User: A phenylalanine sits in a loop of my target, beside a stretch of helical surface. The protein is a DUF1844 domain-containing protein from Deinococcus, and the binder is a nanobody.

Target sequence: MPNADFVGLVQSLLSTAEGAMGEFSPVHHRVQNDGLARDRAKKTVESSLRLLIMLQEKTRGNLDFTESDILSSAIQVVRDYHHQFEA

Starting nanobody: EVQLVESGGGLVQTGDSLRLSCAASGSEFDKYNAAWFRQAPGKQRELVARVSSLGFKNYADFAKVRFTISRDTAKQTVYLQMSSLRPEDTAVYYCAVSRAGALYWGQGTQVTVSS

The two are predicted to dock like this:
Amino acid sequence: MPNADFVGLVQSLLSTAEGAMGEFSPVHHRVQNDGLARDRAKKTVESSLRLLIMLQEKTRGNLDFTESDILSSAIQVVRDYHHQFEA
Amino acid sequence: EVQLVESGGGLVQTGDSLRLSCAASGSEFDKYNAAWFRQAPGKQRELVARVSSLGFKNYADFAKVRFTISRDTAKQTVYLQMSSLRPEDTAVYYCAVSRAGALYWGQGTQVTVSS
């Protein structure tokens, strides 16, 4: 069984990045059209990505399949968000 | 591009249950976060529930006990199971999907709960 606290931490880091991107909310429009809001969103996404990668490194060899799959999937989602700022 | 069609709305009595469906068309539906919103007459559209592409779920306070969001990626469908419906749940319910800044909405399905 995957560790609930681990899954919850991954979910929290992913949700932080999603919130910064303005998912479903009025913030989404501000992020696209306000340079200051865009810069803050970029920094938040970068921080979430660094933390998720750190978790992957520190947990190497110690995750079950479900935990590993959730973490790697979350990393890829946040990486896709980060790529939006590199264009 | 994703197109969304909601169904399952209707007129029901207080205390009834209702299941809303949102059928998605387009590629890569499994990579989108999905959500249900609602809008009552004269009010702003509000989040009811969301489910991330990884299956993480979040609910508005009014929905936490009575509503359940789910998704079936094989059928490209998002569901909202509503129970113990009340007159204040009367609204147009909209399905939405979001991915990296892209946001698509359905046309909505009316839910009316009578006393």

How do they meet?

Advisor: That residue is the target's Phe24, numbering each chain sequentially rather than by an antibody scheme. The nanobody surrounds it with side chains from CDR1, CDR3 and the framework. CDR2 reaches the target's Glu18 and a helical patch around Leu14, while CDR3 extends to its Tyr81 and Gln84. All structures and changes in binding here are predictions, not measurements.

User: What does L54V+L103K do to the nanobody?

Advisor: It ranks better and becomes the baseline. In CDR2, Val54 keeps the target's Leu14 and Ser73 and trades Ala74 for Ile70. In CDR3, Lys103 still lies against the target's Phe24, and its amine adds a hydrogen bond to the Gly22 backbone, which leucine cannot offer. The binder's Arg50 also gives up its salt bridge to the target's Glu23 and bonds to the Phe24 backbone. Either replacement could account for the gain.

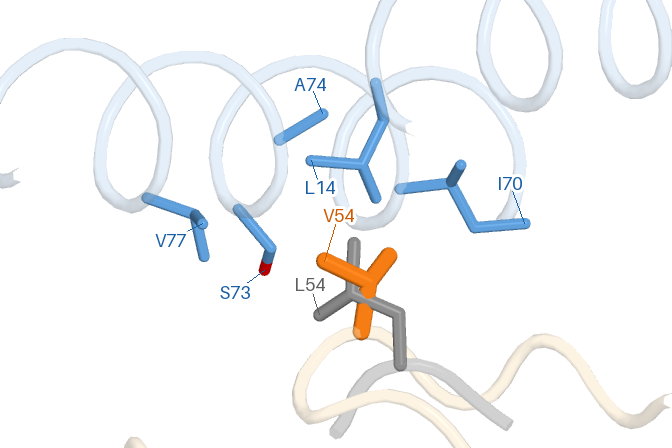
L54V beside the target's Leu14, Ile70 and Ser73, with the old side chain gray, the new one orange and target residues blue. Only one of the repeated predictions is pictured each time, with dashes for its possible hydrogen bonds; some don't hold up in repeat predictions, and the text doesn't count them.

User: And N33P+F56L on top of that?

Advisor: This mutant ranks far worse. In CDR1, Pro33 touches the target's Glu18 and Glu23 without asparagine's hydrogen bonds. In CDR2, Phe56 covers the target's Val7, Gln11, Leu14 and Ile70, whereas Leu56 only grazes Ser15. The whole nanobody shifts, perhaps because of proline's constrained backbone, the lost aromatic ring or both.

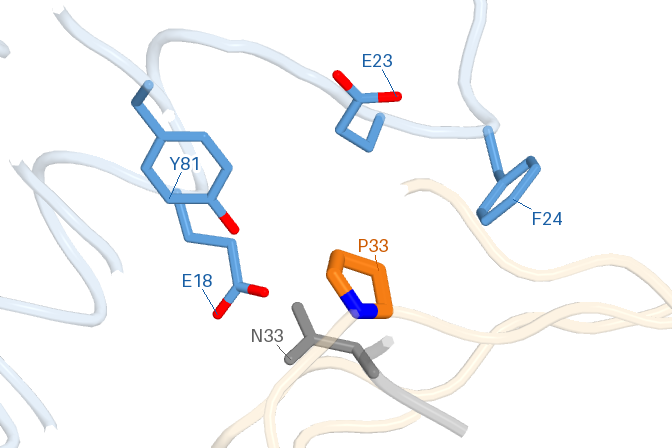
N33P with the target's Glu18, Glu23 and Phe24.

User: What about V97Q+G101M in CDR3?

Advisor: The ranking is about level, so the baseline stays. Position 97 only brushes the target's Phe24 either way. Gly101 makes backbone hydrogen bonds to the target's Met21 and Glu23, and Met101 replaces them with side-chain contact to Met21, Val31 and Phe85. The new nonpolar contact may offset the lost bonds.

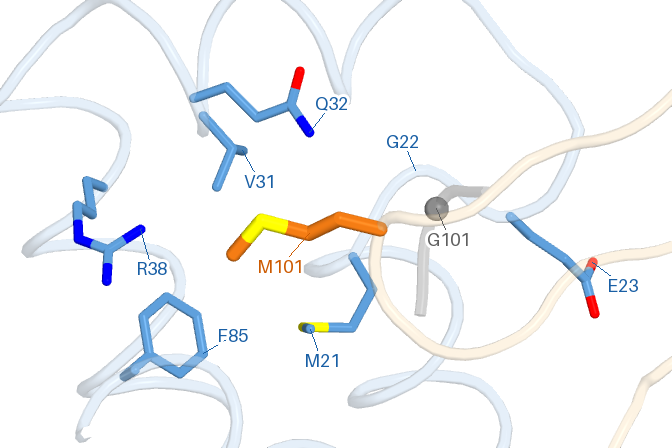
G101M among the target's Met21, Glu23, Val31 and Phe85.

User: How does S98D+G101T fare?

Advisor: It ranks far worse, and no reliable bound arrangement emerges. In the baseline, Ser98 hydrogen-bonds to the target's Glu23 and touches Phe24. Aspartate would put a negative charge beside that glutamate, and branched threonine might crowd the backbone at 101. Both explanations are inferences, and the pair cannot separate them.

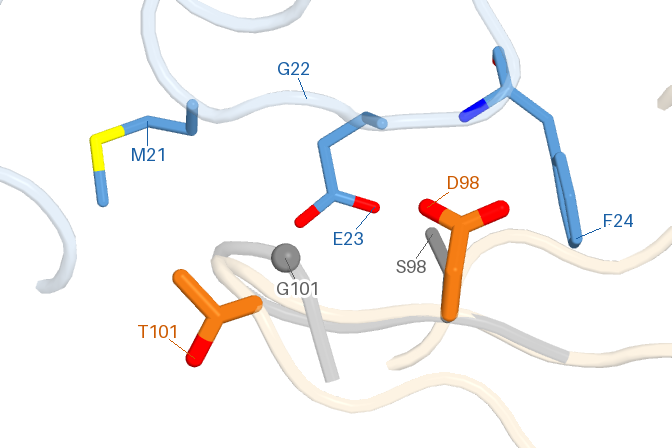
S98D+G101T laid onto the baseline pose, near the target's Met21, Glu23 and Phe24.

User: What happens with N33V alone?

Advisor: Predicted binding is essentially unchanged, and Asn33 stays. Valine gives up the hydrogen bonds to the target's Glu18 and Glu23 and leans on Phe24 instead. Those bonds therefore look replaceable, and their loss alone is unlikely to explain the proline mutant.

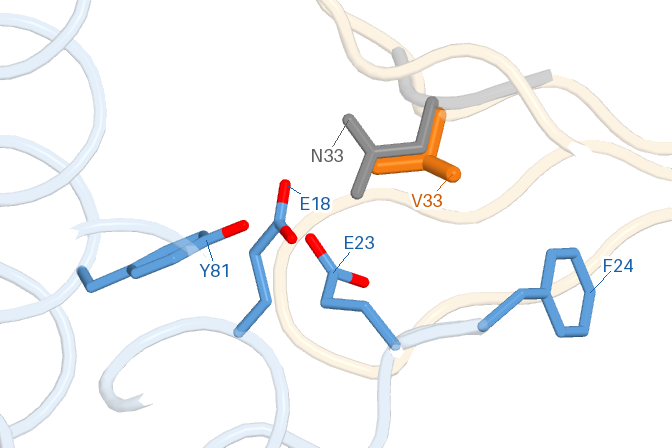
N33V near the target's Glu18, Glu23 and Phe24.

User: And a larger ring, F56W?

Advisor: The mutant is predicted to bind much more weakly. Trp56 keeps the target's Gln11 and Ile70 and reaches Val10, but loses Val7 and Leu14. The binder's Val54 also comes away from Leu14. This patch seems to need a particular shape, which the bulkier indole fits poorly.

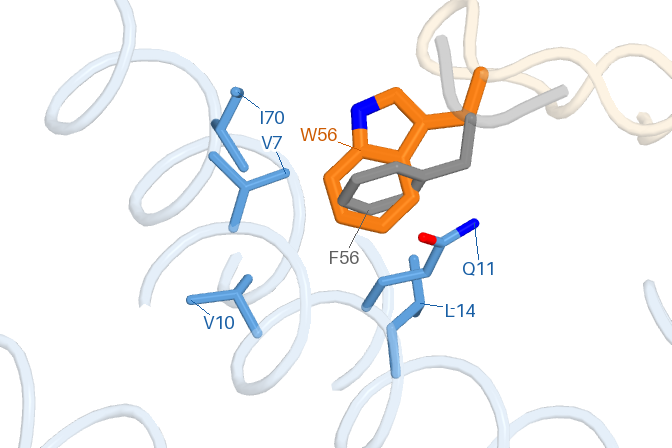
F56W with the target's Val7, Val10, Gln11, Leu14 and Ile70.

User: What does K57M+A100F give?

Advisor: Binding is predicted to be tighter, and both replacements enter the baseline. In CDR3, Phe100 keeps alanine's backbone bond to the target's Glu23 and its contacts with Tyr81 and Gln84, then extends to Met21 and Asp80. The ring plausibly fills space that a methyl group leaves empty. In CDR2, position 57 only skims the target's Gln11 before and after, so the contacts point to Phe100, though its effect is not isolated.

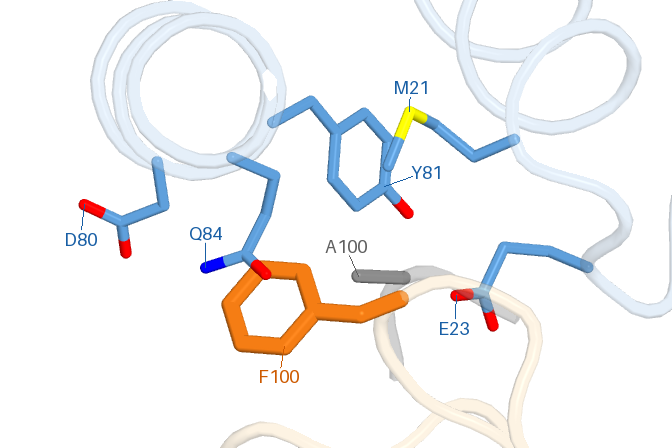
A100F among the target's Met21, Asp80, Tyr81 and Gln84.

User: What about N33D+R50F?

Advisor: It ranks far worse, with no trustworthy placement on the target. The baseline's Arg50, in CDR2, forms a salt bridge with the target's Glu18, bonds to the Phe24 backbone and lies along Ser25 and Pro26. Phenylalanine can make neither polar interaction, while Asp33 would face the target's Glu18 and Glu23. Removing a positive charge and adding a negative one probably suits this acidic spot badly.

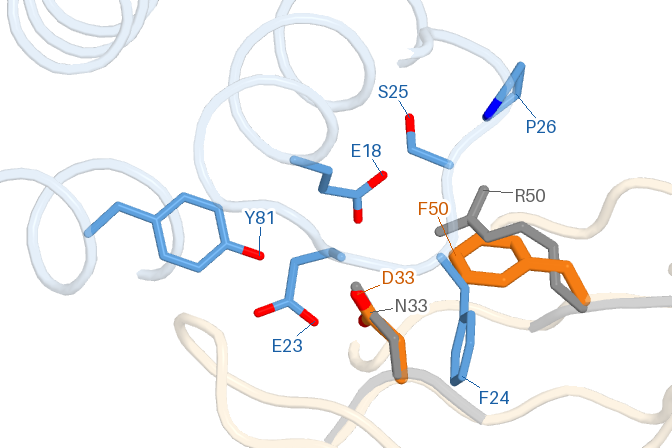
N33D+R50F laid onto the baseline pose, by the target's Glu18, Glu23, Phe24 and Pro26.

User: How does N58L+F100Q compare?

Advisor: Much weaker binding is predicted. In CDR2, Leu58 rests on the target's Pro26 just as asparagine does. Gln100 adds hydrogen bonds to the target's Gln84 and the Asp80 backbone, but loses Met21, and the binder's Arg99 loses its salt bridge to Asp80. Arg50 also leaves the target's Ser25 and Pro26. Extra polar bonds apparently do not replace the ring, although Leu58 may share the blame.

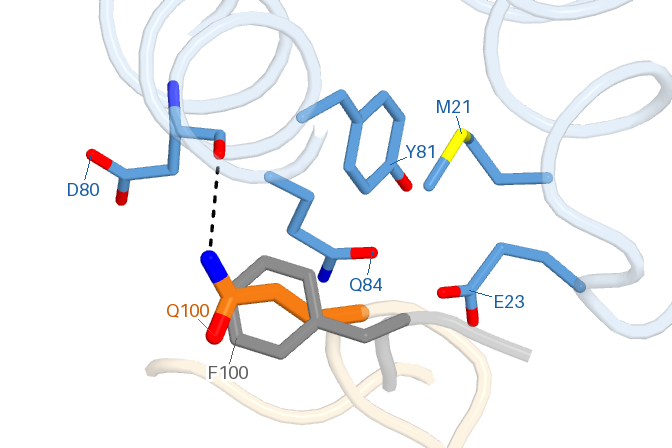
F100Q with the target's Met21, Asp80, Tyr81 and Gln84.

User: And R99L+F100L?

Advisor: This pair ranks far worse than the baseline. Leu99 has no lasting contact, whereas arginine bonds to the target's Glu23 through its backbone and pairs with Asp80. Leu100 still touches the target's Asp80, Tyr81 and Gln84 but misses Met21. The binder's Ala35 and Phe37 also lose the target's Phe24, suggesting that the disturbance spreads beyond CDR3.

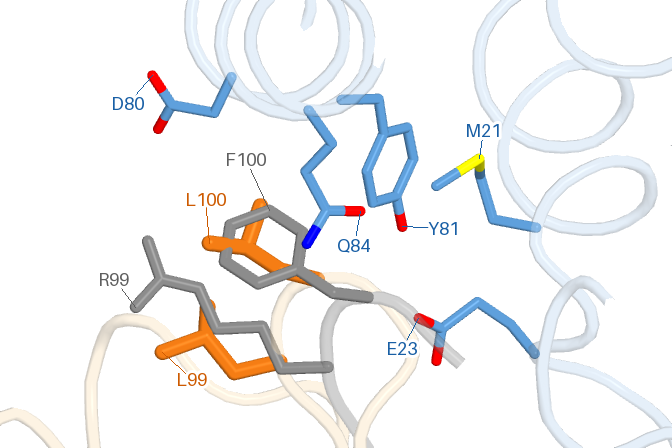
R99L+F100L near the target's Met21, Glu23, Asp80 and Tyr81.

User: What does F100P do by itself?

Advisor: It is predicted to bind far more weakly. Pro100 retains only the target's Tyr81 and Gln84, and it has no backbone NH to donate to Glu23. Its neighbors suffer too: Arg99 loses the salt bridge to the target's Asp80, and Gly101 its bonds to Met21 and Glu23. Proline probably removes the ring's contribution and distorts the loop at once.

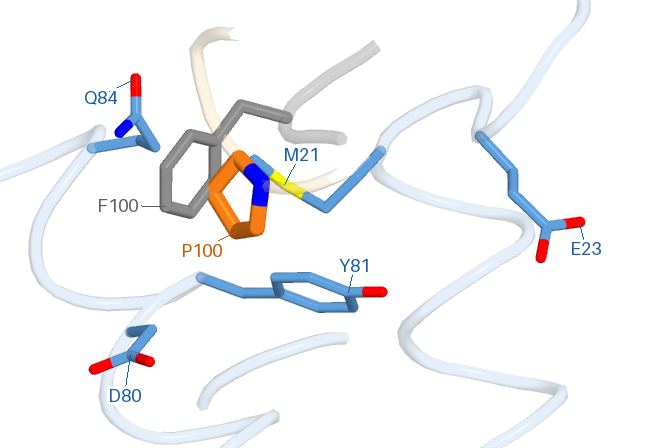
F100P with the target's Met21, Glu23, Tyr81 and Gln84.

User: What about E28D+N58D?

Advisor: The ranking hardly moves, so neither is kept. Position 28, in CDR1, makes no persistent contact with either acidic side chain. Asn58 rests on the target's Pro26, while Asp58 only lightly touches Pro26 and Gln11. Both positions look peripheral.

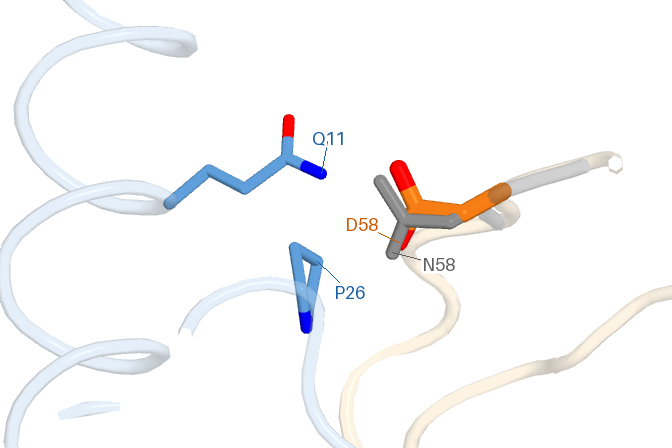
N58D, from the paired mutant, near the target's Gln11 and Pro26.

User: And N58D without its partner?

Advisor: It ranks about even with the baseline, which stays. Asp58 sits against the target's Pro26. The binder's Arg50 loses its links to the target's Glu18 and the Phe24 backbone, bonding to the Ser25 backbone instead. That suggests arginine can change partners here at little cost.

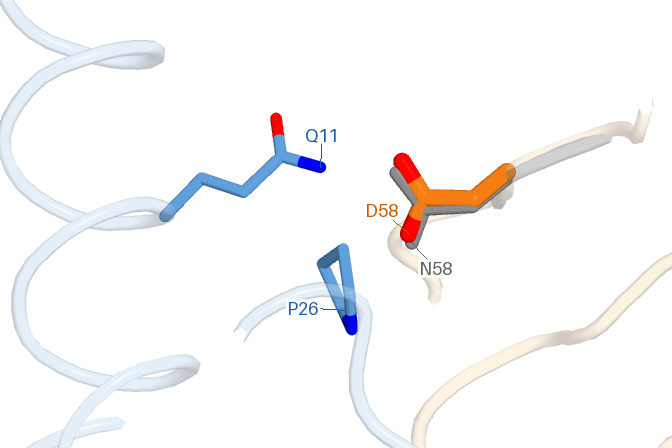
N58D alone, beside the target's Gln11 and Pro26.

User: What comes of A96F+V97E in CDR3?

Advisor: There is no clear change in predicted binding, and the baseline holds. Phe96 meets the target's Phe24 as alanine does, while Glu97 loses valine's faint contact with it. The binder's Ala35 and Phe37 lose Phe24 as Asn33 gains it. The larger side chain seems to redistribute contact around the target's ring without improving it.

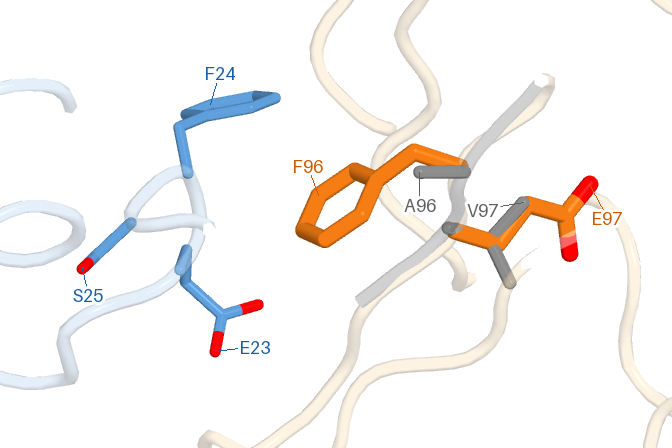
A96F+V97E beside the target's Glu23, Phe24 and Ser25.

User: How does N33V fare on the current baseline?

Advisor: Here it ranks better and is carried forward. Valine again trades hydrogen bonds with the target's Glu18 and Glu23 for contact with Phe24, a natural partner for a small nonpolar side chain. The same replacement was neutral before Met57 and Phe100 arrived, so its value may depend on the background. Its own contacts do not explain the difference.

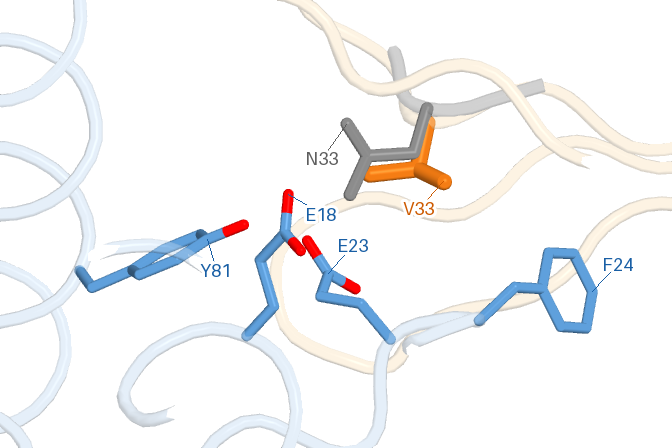
N33V in the Phe100 background, with the target's Glu18, Glu23 and Phe24.

User: And F56L+V97N?

Advisor: This mutant ranks worse. Leu56 keeps the target's Gln11 and Ile70 but loses Val7 and Leu14, the same residues tryptophan misses. Asn97, like valine, only grazes the target's Phe24. In CDR3, Arg99 loses its salt bridge to the target's Asp80 and Gly101 its bond to Glu23, so the cost may not come from position 56 alone.

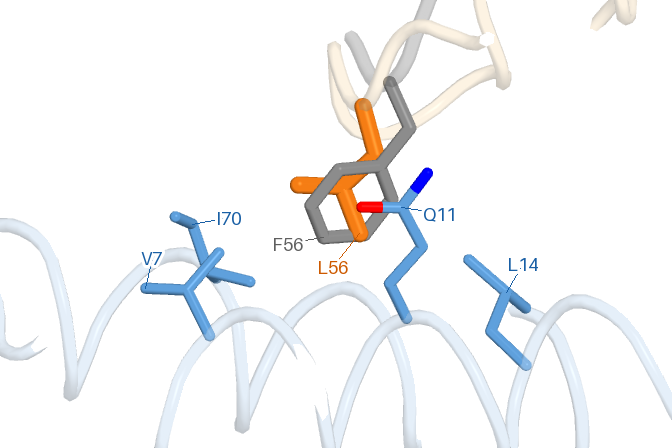
F56L with the target's Val7, Gln11, Leu14 and Ile70.

User: Which design comes out best overall?

Advisor: The one carrying N33V+L54V+K57M+A100F+L103K. It ranks far better than the start, and its interface is predicted with confidence.

Final nanobody: EVQLVESGGGLVQTGDSLRLSCAASGSEFDKYVAAWFRQAPGKQRELVARVSSVGFMNYADFAKVRFTISRDTAKQTVYLQMSSLRPEDTAVYYCAVSRFGAKYWGQGTQVTVSS

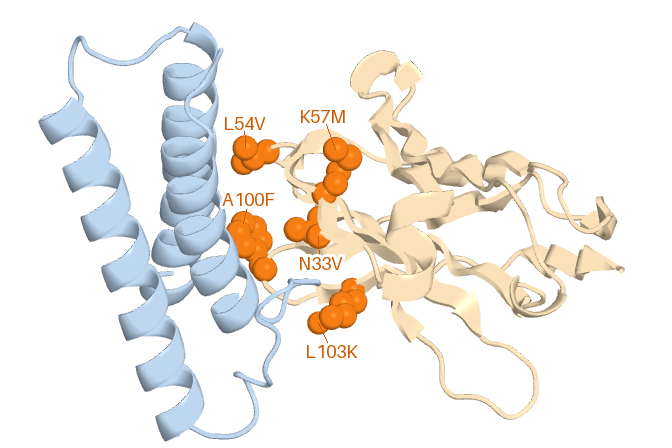
The final complex, with the target pale blue, the binder pale orange and the side chains that differ from the start as orange spheres.

User: So what does this target want from a binder?

Advisor: The predictions favor a mostly nonpolar cradle for the target's Phe24, built from the binder's Val33, Ala35, Phe37, Ala96, Lys103 and Trp105. On the helices, they favor phenylalanine at two binder positions: 56, with Val54 alongside, covering the target's Leu14 patch, and 100, spanning its Met21, Asp80, Tyr81 and Gln84.

The target's acidic residues appear to suit positive charges and hydrogen-bond donors: the binder's Arg50 for Glu18, Arg99 for Asp80, and Ser98 and the CDR3 backbone for Glu23. Binder positions 28, 58 and 97 look tolerant of the replacements tried.

The predictions argue against tryptophan at 56 and proline at 100. Evidence from paired replacements also disfavors leucine at 56, leucine or glutamine at 100, proline at 33, losing either arginine, and placing an acidic side chain near the target's Glu18 or Glu23.